User: The target is a DUF6593 domain-containing protein from an unclassified Peniophora, possibly just one domain of it: MELYSTHSDVSKTELVNNTGAIVYRITTELHLSKSKTTVTRFESEDDKSDGQQPVVIAEIVWHHFDDDEITFRGQQREAQSFCPNHGMMADRREFTGTSGRAYYWTESTLHTTDGVEAARWHNRSHGIFNGHPHKAYLFIADVEIVNDLDEIILVMVYHFTKMSEEVENVAVVLPAGVEPSKTD

The starting design is a 63-residue minibinder: DEEIKDLEDYIEIVEKRFQKIIKAGSPNTAIDLKKFIIKAVAILIKYFRAKLKEYKKKYGLPN

Modelled complex:
Amino acid sequence: MELYSTHSDVSKTELVNNTGAIVYRITTELHLSKSKTTVTRFESEDDKSDGQQPVVIAEIVWHHFDDDEITFRGQQREAQSFCPNHGMMADRREFTGTSGRAYYWTESTLHTTDGVEAARWHNRSHGIFNGHPHKAYLFIADVEIVNDLDEIILVMVYHFTKMSEEVENVAVVLPAGVEPSKTD
Amino acid sequence: DEEIKDLEDYIEIVEKRFQKIIKAGSPNTAIDLKKFIIKAVAILIKYFRAKLKEYKKKYGLPN
Repeated sequence: MELYSTHSDVSKTELVNNTGAIVYRITTELHLSKSKTTVTRFESEDDKSDGQQPVVIAEIVWHHFDDDEITFRGQQREAQSFCPNHGMMADRREFTGTSGRAYYWTESTLHTTDGVEAARWHNRSHGIFNGHPHKAYLFIADVEIVNDLDEIILVMVYHFTKMSEEVENVAVVLPAGVEPSKTD
Repeated sequence: DEEIKDLEDYIEIVEKRFQKIIKAGSPNTAIDLKKFIIKAVAILIKYFRAKLKEYKKKYGLPN
């Protein structure tokens, strides 16, 4: 199962299924003191629900000097309690889904705690080999994790944002051009 | 206004954190203050760059 991202910034995107329907919308309010990211799920029903009924499933309040706050289905917790980092490099973000299954995000992959890859994020392709670019997308290999999809998306957004912040913070404090990316 | 409130909240956060570092009185206070000030300034720069970009888009101004 694939969820396509309309934008490269996971904090400001929509995740769309194969039929083009929006499944999740992630929005971020930029503030100087505390920014807020909201994860909204769109109901996909076969029967007549009154259109797409968006449900706010989670909010992330980003703090500059303290642990971030995650509100999931109305329950506010510190991010380190909700999805703690493991390891010295903060590269393994662990959490438990509503089903009771335990997961962790590392780099672009979601694993069950026994190490099985359950999902993978694929970056946008510019079509070098195919001549056709494709959008970034989340590939879900194990359909059994769909019951925990809300938590999986929430922790993905948090994990990727924290990884991106780490790179951006280094770039701000270092001289321009330290980033190893190539120009031209 | 919402932007004034946001600025006031940021000032309060920075002031409280500054006082906490001073009151801790650790042997590393000078290093901790340096890291804190660098981070606080980086936050301001990043925020104002984002706001300037929004303003330029809103009014169709060049870079």

Where do they meet?

Model: All structures and binding outcomes here are predictions from modeled interfaces, not measurements. The site lies mainly on two target loops, one carrying L30, H31, L32, S33 and K34, the other H64, F65 and D66. The binder faces them with D6, Y10, I13 and R17 on helix 1, and F36, K39, I43, L44 and Y47 on helix 2. Its K46 also pairs with target E168.

User: What do F36→Y and Y47→Q do to the binder?

Model: They bring a large predicted loss. In the starting design, F36 rests against target F65, and Y47 covers target L30, H31 and L32. The variant has no reliable placement. An added hydroxyl at 36 or a missing ring at 47 could disturb this packing, but their effects can't be separated.

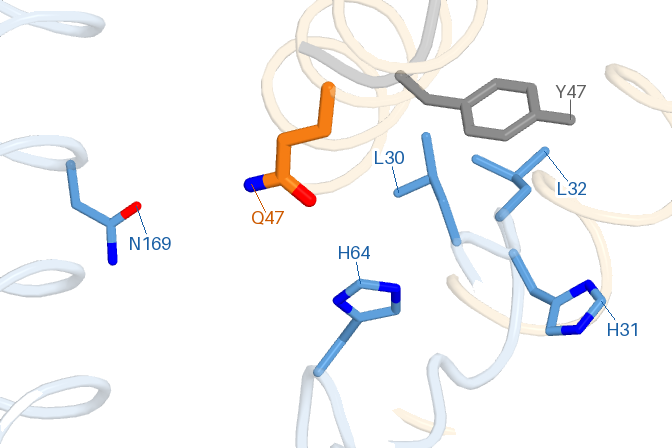
Y47→Q laid onto the earlier pose near target L30, H31 and L32, with the old side chain gray, the new one orange and target residues blue. The close-ups each come from a single predicted structure, whose polar contacts are dashed; the text follows the consensus of the predictions, so the two can differ.

User: And D6→L with K39→S?

Model: This variant is far less likely to bind, by the model, and its position is uncertain. Binder D6 hydrogen-bonds to target S33 and the backbone of L32 and S33, while binder K39 bonds to the backbone of target H64 and lies against F65. Leucine's side chain cannot hydrogen-bond and serine has little reach, so both loops may lose an anchor.

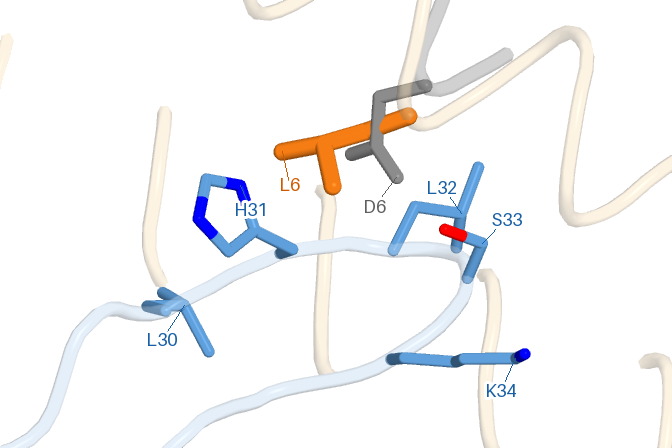
D6→L overlaid on the earlier pose, beside target H31, L32 and S33.

User: How about D6→E with L7→I?

Model: That is a predicted loss, with no dependable pose. Glutamate keeps the charge of D6, but its extra carbon may misalign the hydrogen bonds. Binder L7 only grazes target L32, though its replacement could contribute too.

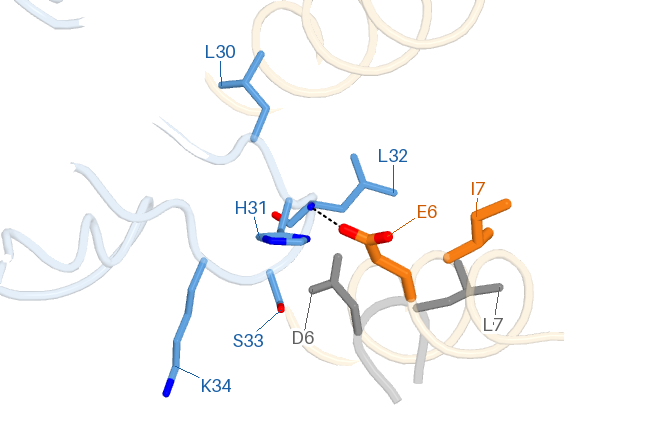
D6→E and L7→I near target H31, L32 and S33.

User: What happens with R17→I?

Model: The predicted loss is large. Binder R17 lies against target F65, and with isoleucine the model cannot settle on a placement. A branched, nonpolar side chain may suit this spot less than a flexible one with a polar tip.

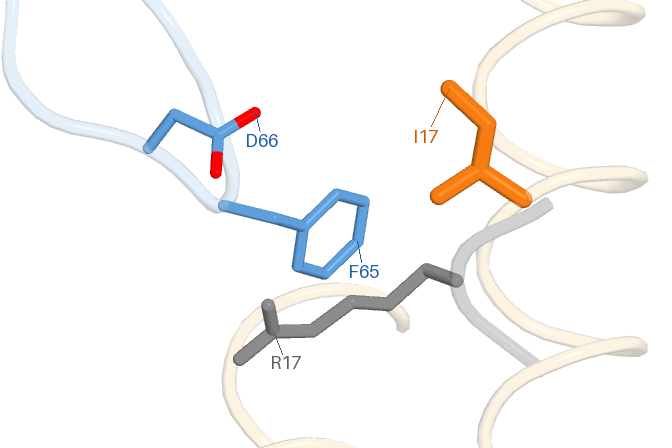
R17→I superimposed on the earlier pose, by target F65 and D66.

User: And L7→D with F36→D?

Model: Binding becomes much less likely, by the model, and no clear pose emerges. Binder L7 brushes target L32 and F36 meets target F65. Putting charges beside those hydrophobic groups is probably costly, though either replacement could dominate.

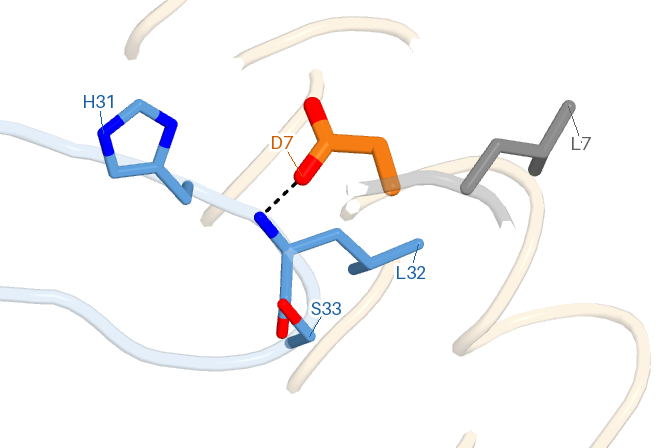
L7→D beside target H31, L32 and S33.

User: What about D6→S alone?

Model: It gives a predicted loss. Serine still bonds to the backbone of target L32, but the bonds to S33 and the packing against H31 and L32 disappear. Binder L7 now leans on target L32, while Y10 loses target H64. A lone hydroxyl apparently cannot hold this loop as a carboxylate does.

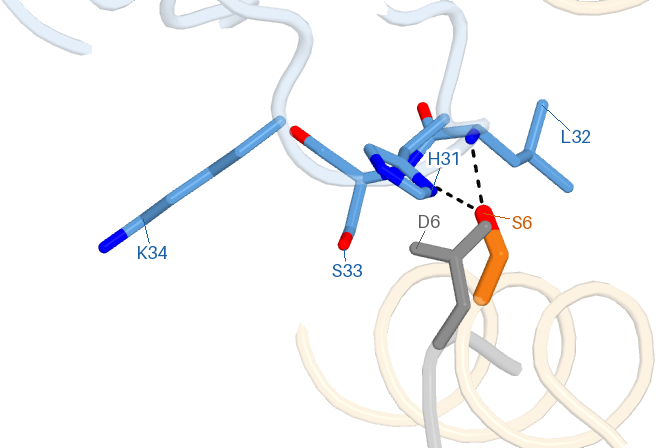
D6→S next to target H31, L32 and S33.

User: How does R17→Q fare?

Model: It brings a predicted gain and becomes the current lead. Glutamine still rests on target F65, while the binder shifts and its I43 comes off F65. A shorter, neutral side chain that stays unbranched near the backbone and polar at the tip may seat better here, though no new contact accounts for the gain.

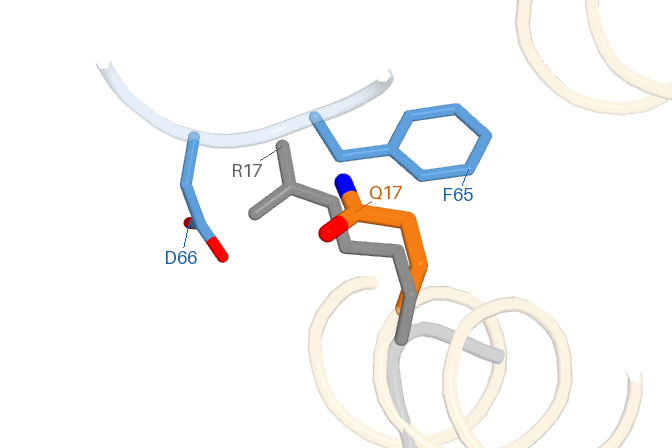
R17→Q beside target F65 and D66.

User: What does I22→V do on that background?

Model: The prediction is about level, so the current lead stays. The pose moves, but neither side chain at this helix 1 position keeps contact with the target.

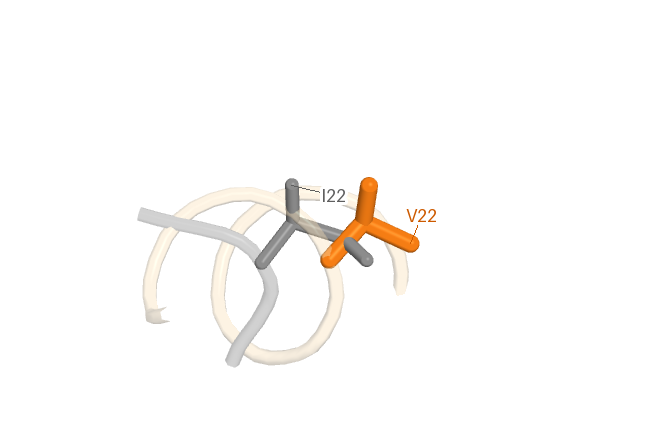
I22→V, with no target residue near enough to draw.

User: And I22→V together with I37→F?

Model: Again there is no clear predicted change, and neither is kept. The binder shifts, but position 37 on helix 2, like 22, has no lasting target contact before or after.

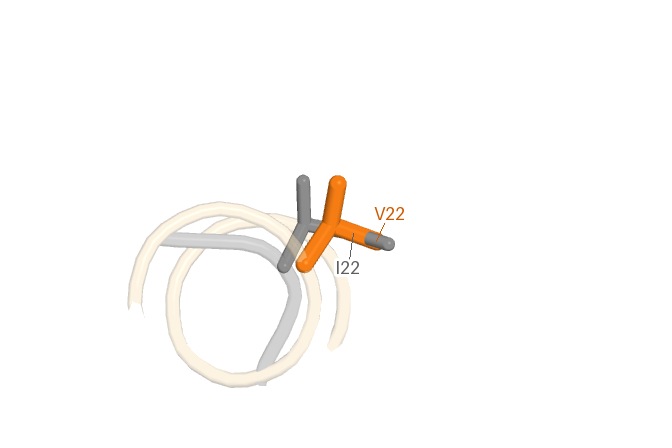
I22→V with the old binder laid onto the new pose and no target residue in range.

User: What about Y10→D with F36→L?

Model: The model makes this variant far less likely to bind and gives it no trustworthy pose. Binder Y10 spans both loops, touching target L32, S33 and H64, and F36 meets target F65. Losing two aromatic rings plausibly strips away packing surface, but the blame can't be divided.

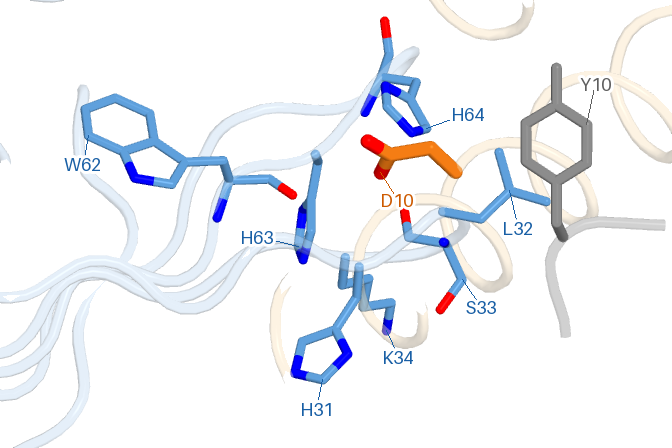
Y10→D laid onto the earlier pose, near target L32, S33 and H64.

User: And Y59→N with P62→E?

Model: Predicted binding is essentially unchanged, and the current lead stands. These positions, late in helix 2 and in the binder's tail, do not engage the target with either set of side chains.

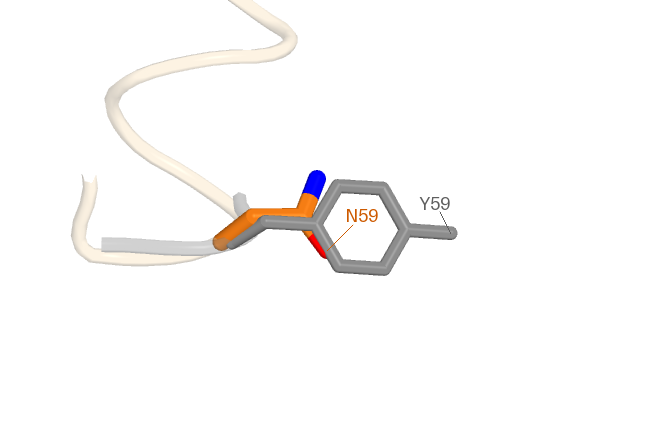
Y59→N with the old binder overlaid on the new pose and no target residue close by.

User: How about Q17→L with A50→V?

Model: A large predicted loss follows, with the binder's placement unresolved. Binder Q17 rests on target F65, and A50 just reaches target L30. Leucine echoes the nonpolar isoleucine at 17, but valine might also crowd L30, so the cause is open.

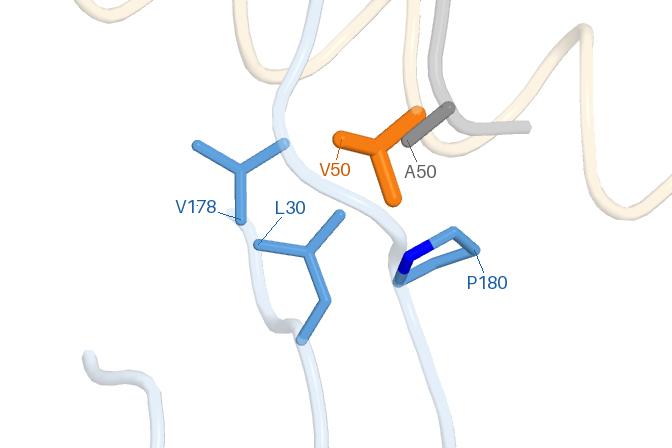
A50→V set onto the earlier pose, near target L30, V178 and P180.

User: What does I43→L do?

Model: It makes binding far less likely, by the model. Both side chains touch target H64, so the contacts don't explain the drop. The two are isomers, which suggests that the position of the branch matters here.

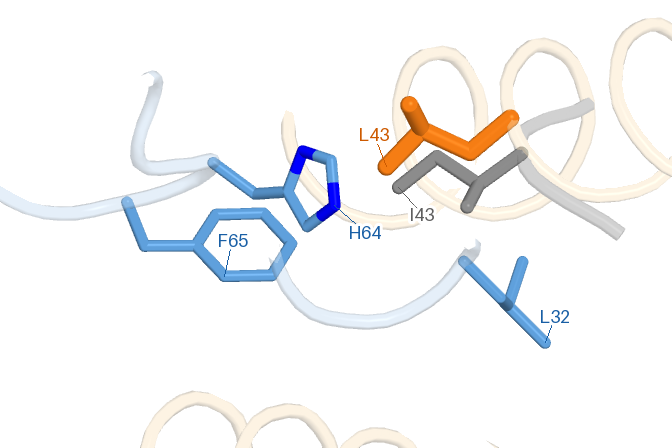
I43→L among target L32, H64 and F65.

User: And D6→N with F36→Y?

Model: The pair is a large predicted loss and yields no reliable pose. Asparagine swaps one of D6's acceptor oxygens for a donor group, which may mismatch the backbone of target L32 and S33. Tyrosine adds a hydroxyl to the ring that meets target F65. Either could be responsible.

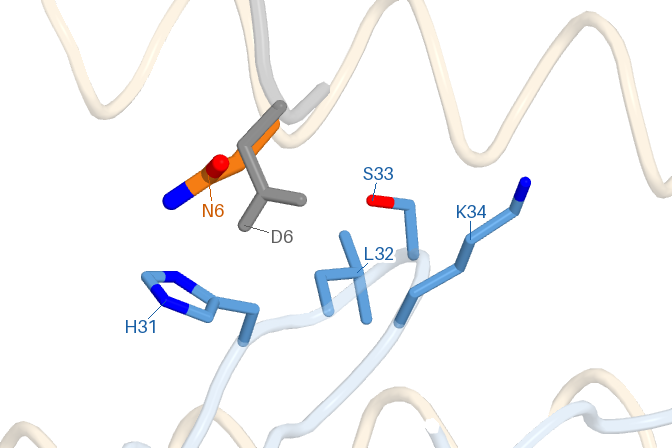
D6→N overlaid on the earlier pose, by target H31, L32 and S33.

User: What about D1→S with L44→F?

Model: This variant is more likely to bind, by the model, and both replacements enter the current lead. Position 1 stays off the target. Binder L44 sits against target L32, whereas F44 only skims it, and the pose shifts. The larger ring might reseat the helices, but the contacts show no clear cause, and neither replacement can be credited alone.

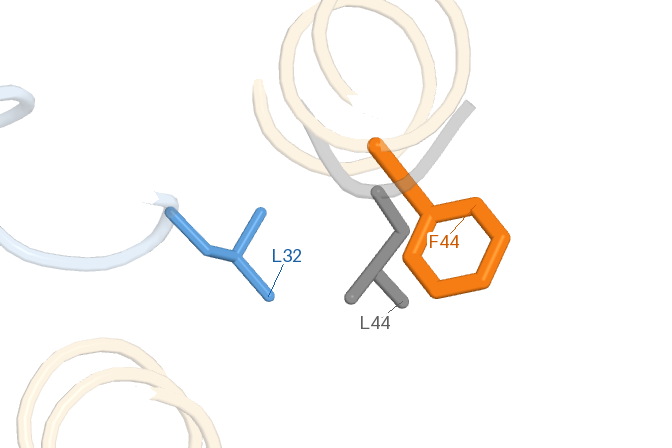
L44→F near target L32.

User: And E8→A with K46→G?

Model: They give a predicted gain, and both join the current lead. Position 8 has no steady target contact either way, while glycine at 46 removes the salt bridge to target E168. That bridge appears dispensable, perhaps because exposed charges are well served by water. The contacts don't reveal why the pair helps.

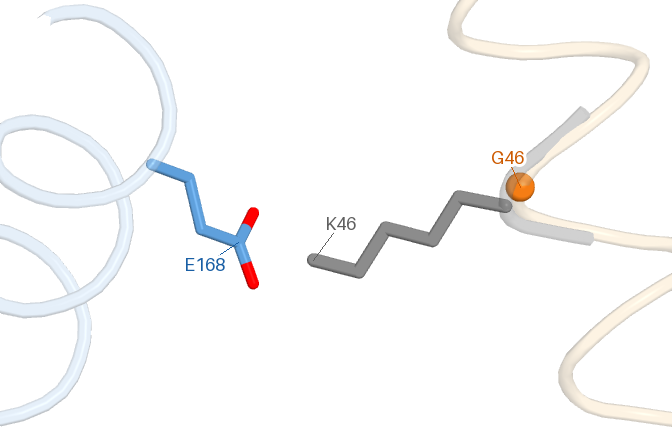
K46→G beside target E168.

User: What happens with E15→T and L52→I?

Model: The prediction holds about steady, so neither is adopted. Both positions stay clear of the target. Binder I43 regains its contact with target F65, without evident benefit.

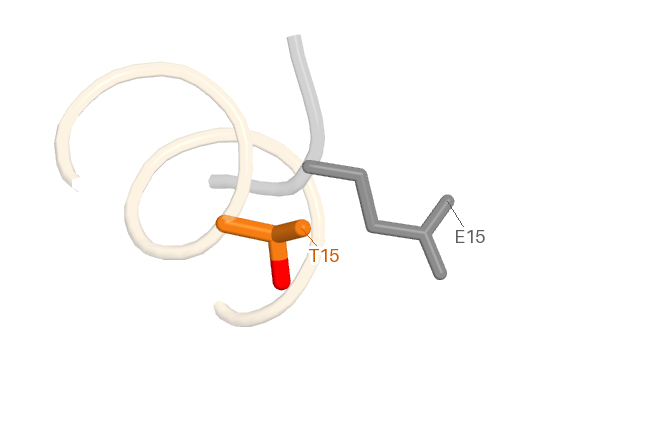
E15→T, with no target residue close enough to show.

User: Which design comes out best overall?

Model: The one carrying D1→S, E8→A, R17→Q, L44→F and K46→G: SEEIKDLADYIEIVEKQFQKIIKAGSPNTAIDLKKFIIKAVAIFIGYFRAKLKEYKKKYGLPN

It shows a large predicted gain over the start, and its interface is modeled with confidence.

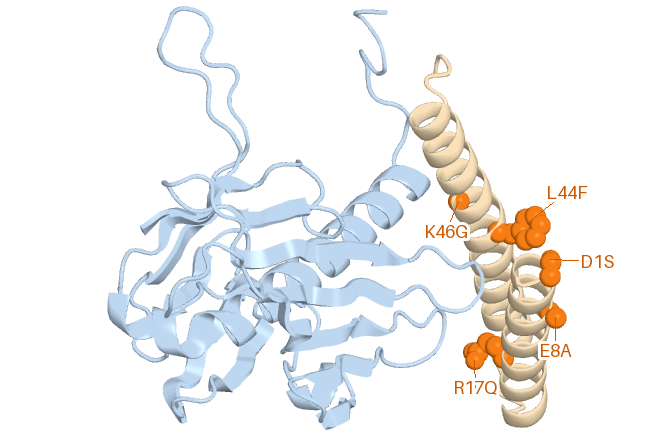
The final complex, with the target pale blue, the binder pale orange and side chains that differ from the start as orange spheres.

User: So what does this target want from a binder?

Model: The predictions favor hydrogen bonds to both loops, surrounded by close packing. At the first loop, they favor aspartate at binder position 6, bonding to target L32 and S33, with Y47 covering target L30, H31 and L32. Binder Y10 and I13 bridge the loops, with I13 reaching target S33, K34 and F65. At the second loop, binder Q17, F36 and K39 gather around target F65, K39 bonds to the backbone of H64, and I43 sits against H64.

Single replacements give the firmest guidance: keep aspartate over serine at 6, glutamine over arginine or isoleucine at 17, and isoleucine over leucine at 43. The predictions also argue against disturbing the rings at 10, 36 and 47 or the lysine at 39, though that evidence comes only from pairs, and I13 is untested. The salt bridge to target E168 looks optional, and the replacements tried at binder positions 15, 22, 37, 52, 59 and 62, away from the site, make little predicted difference.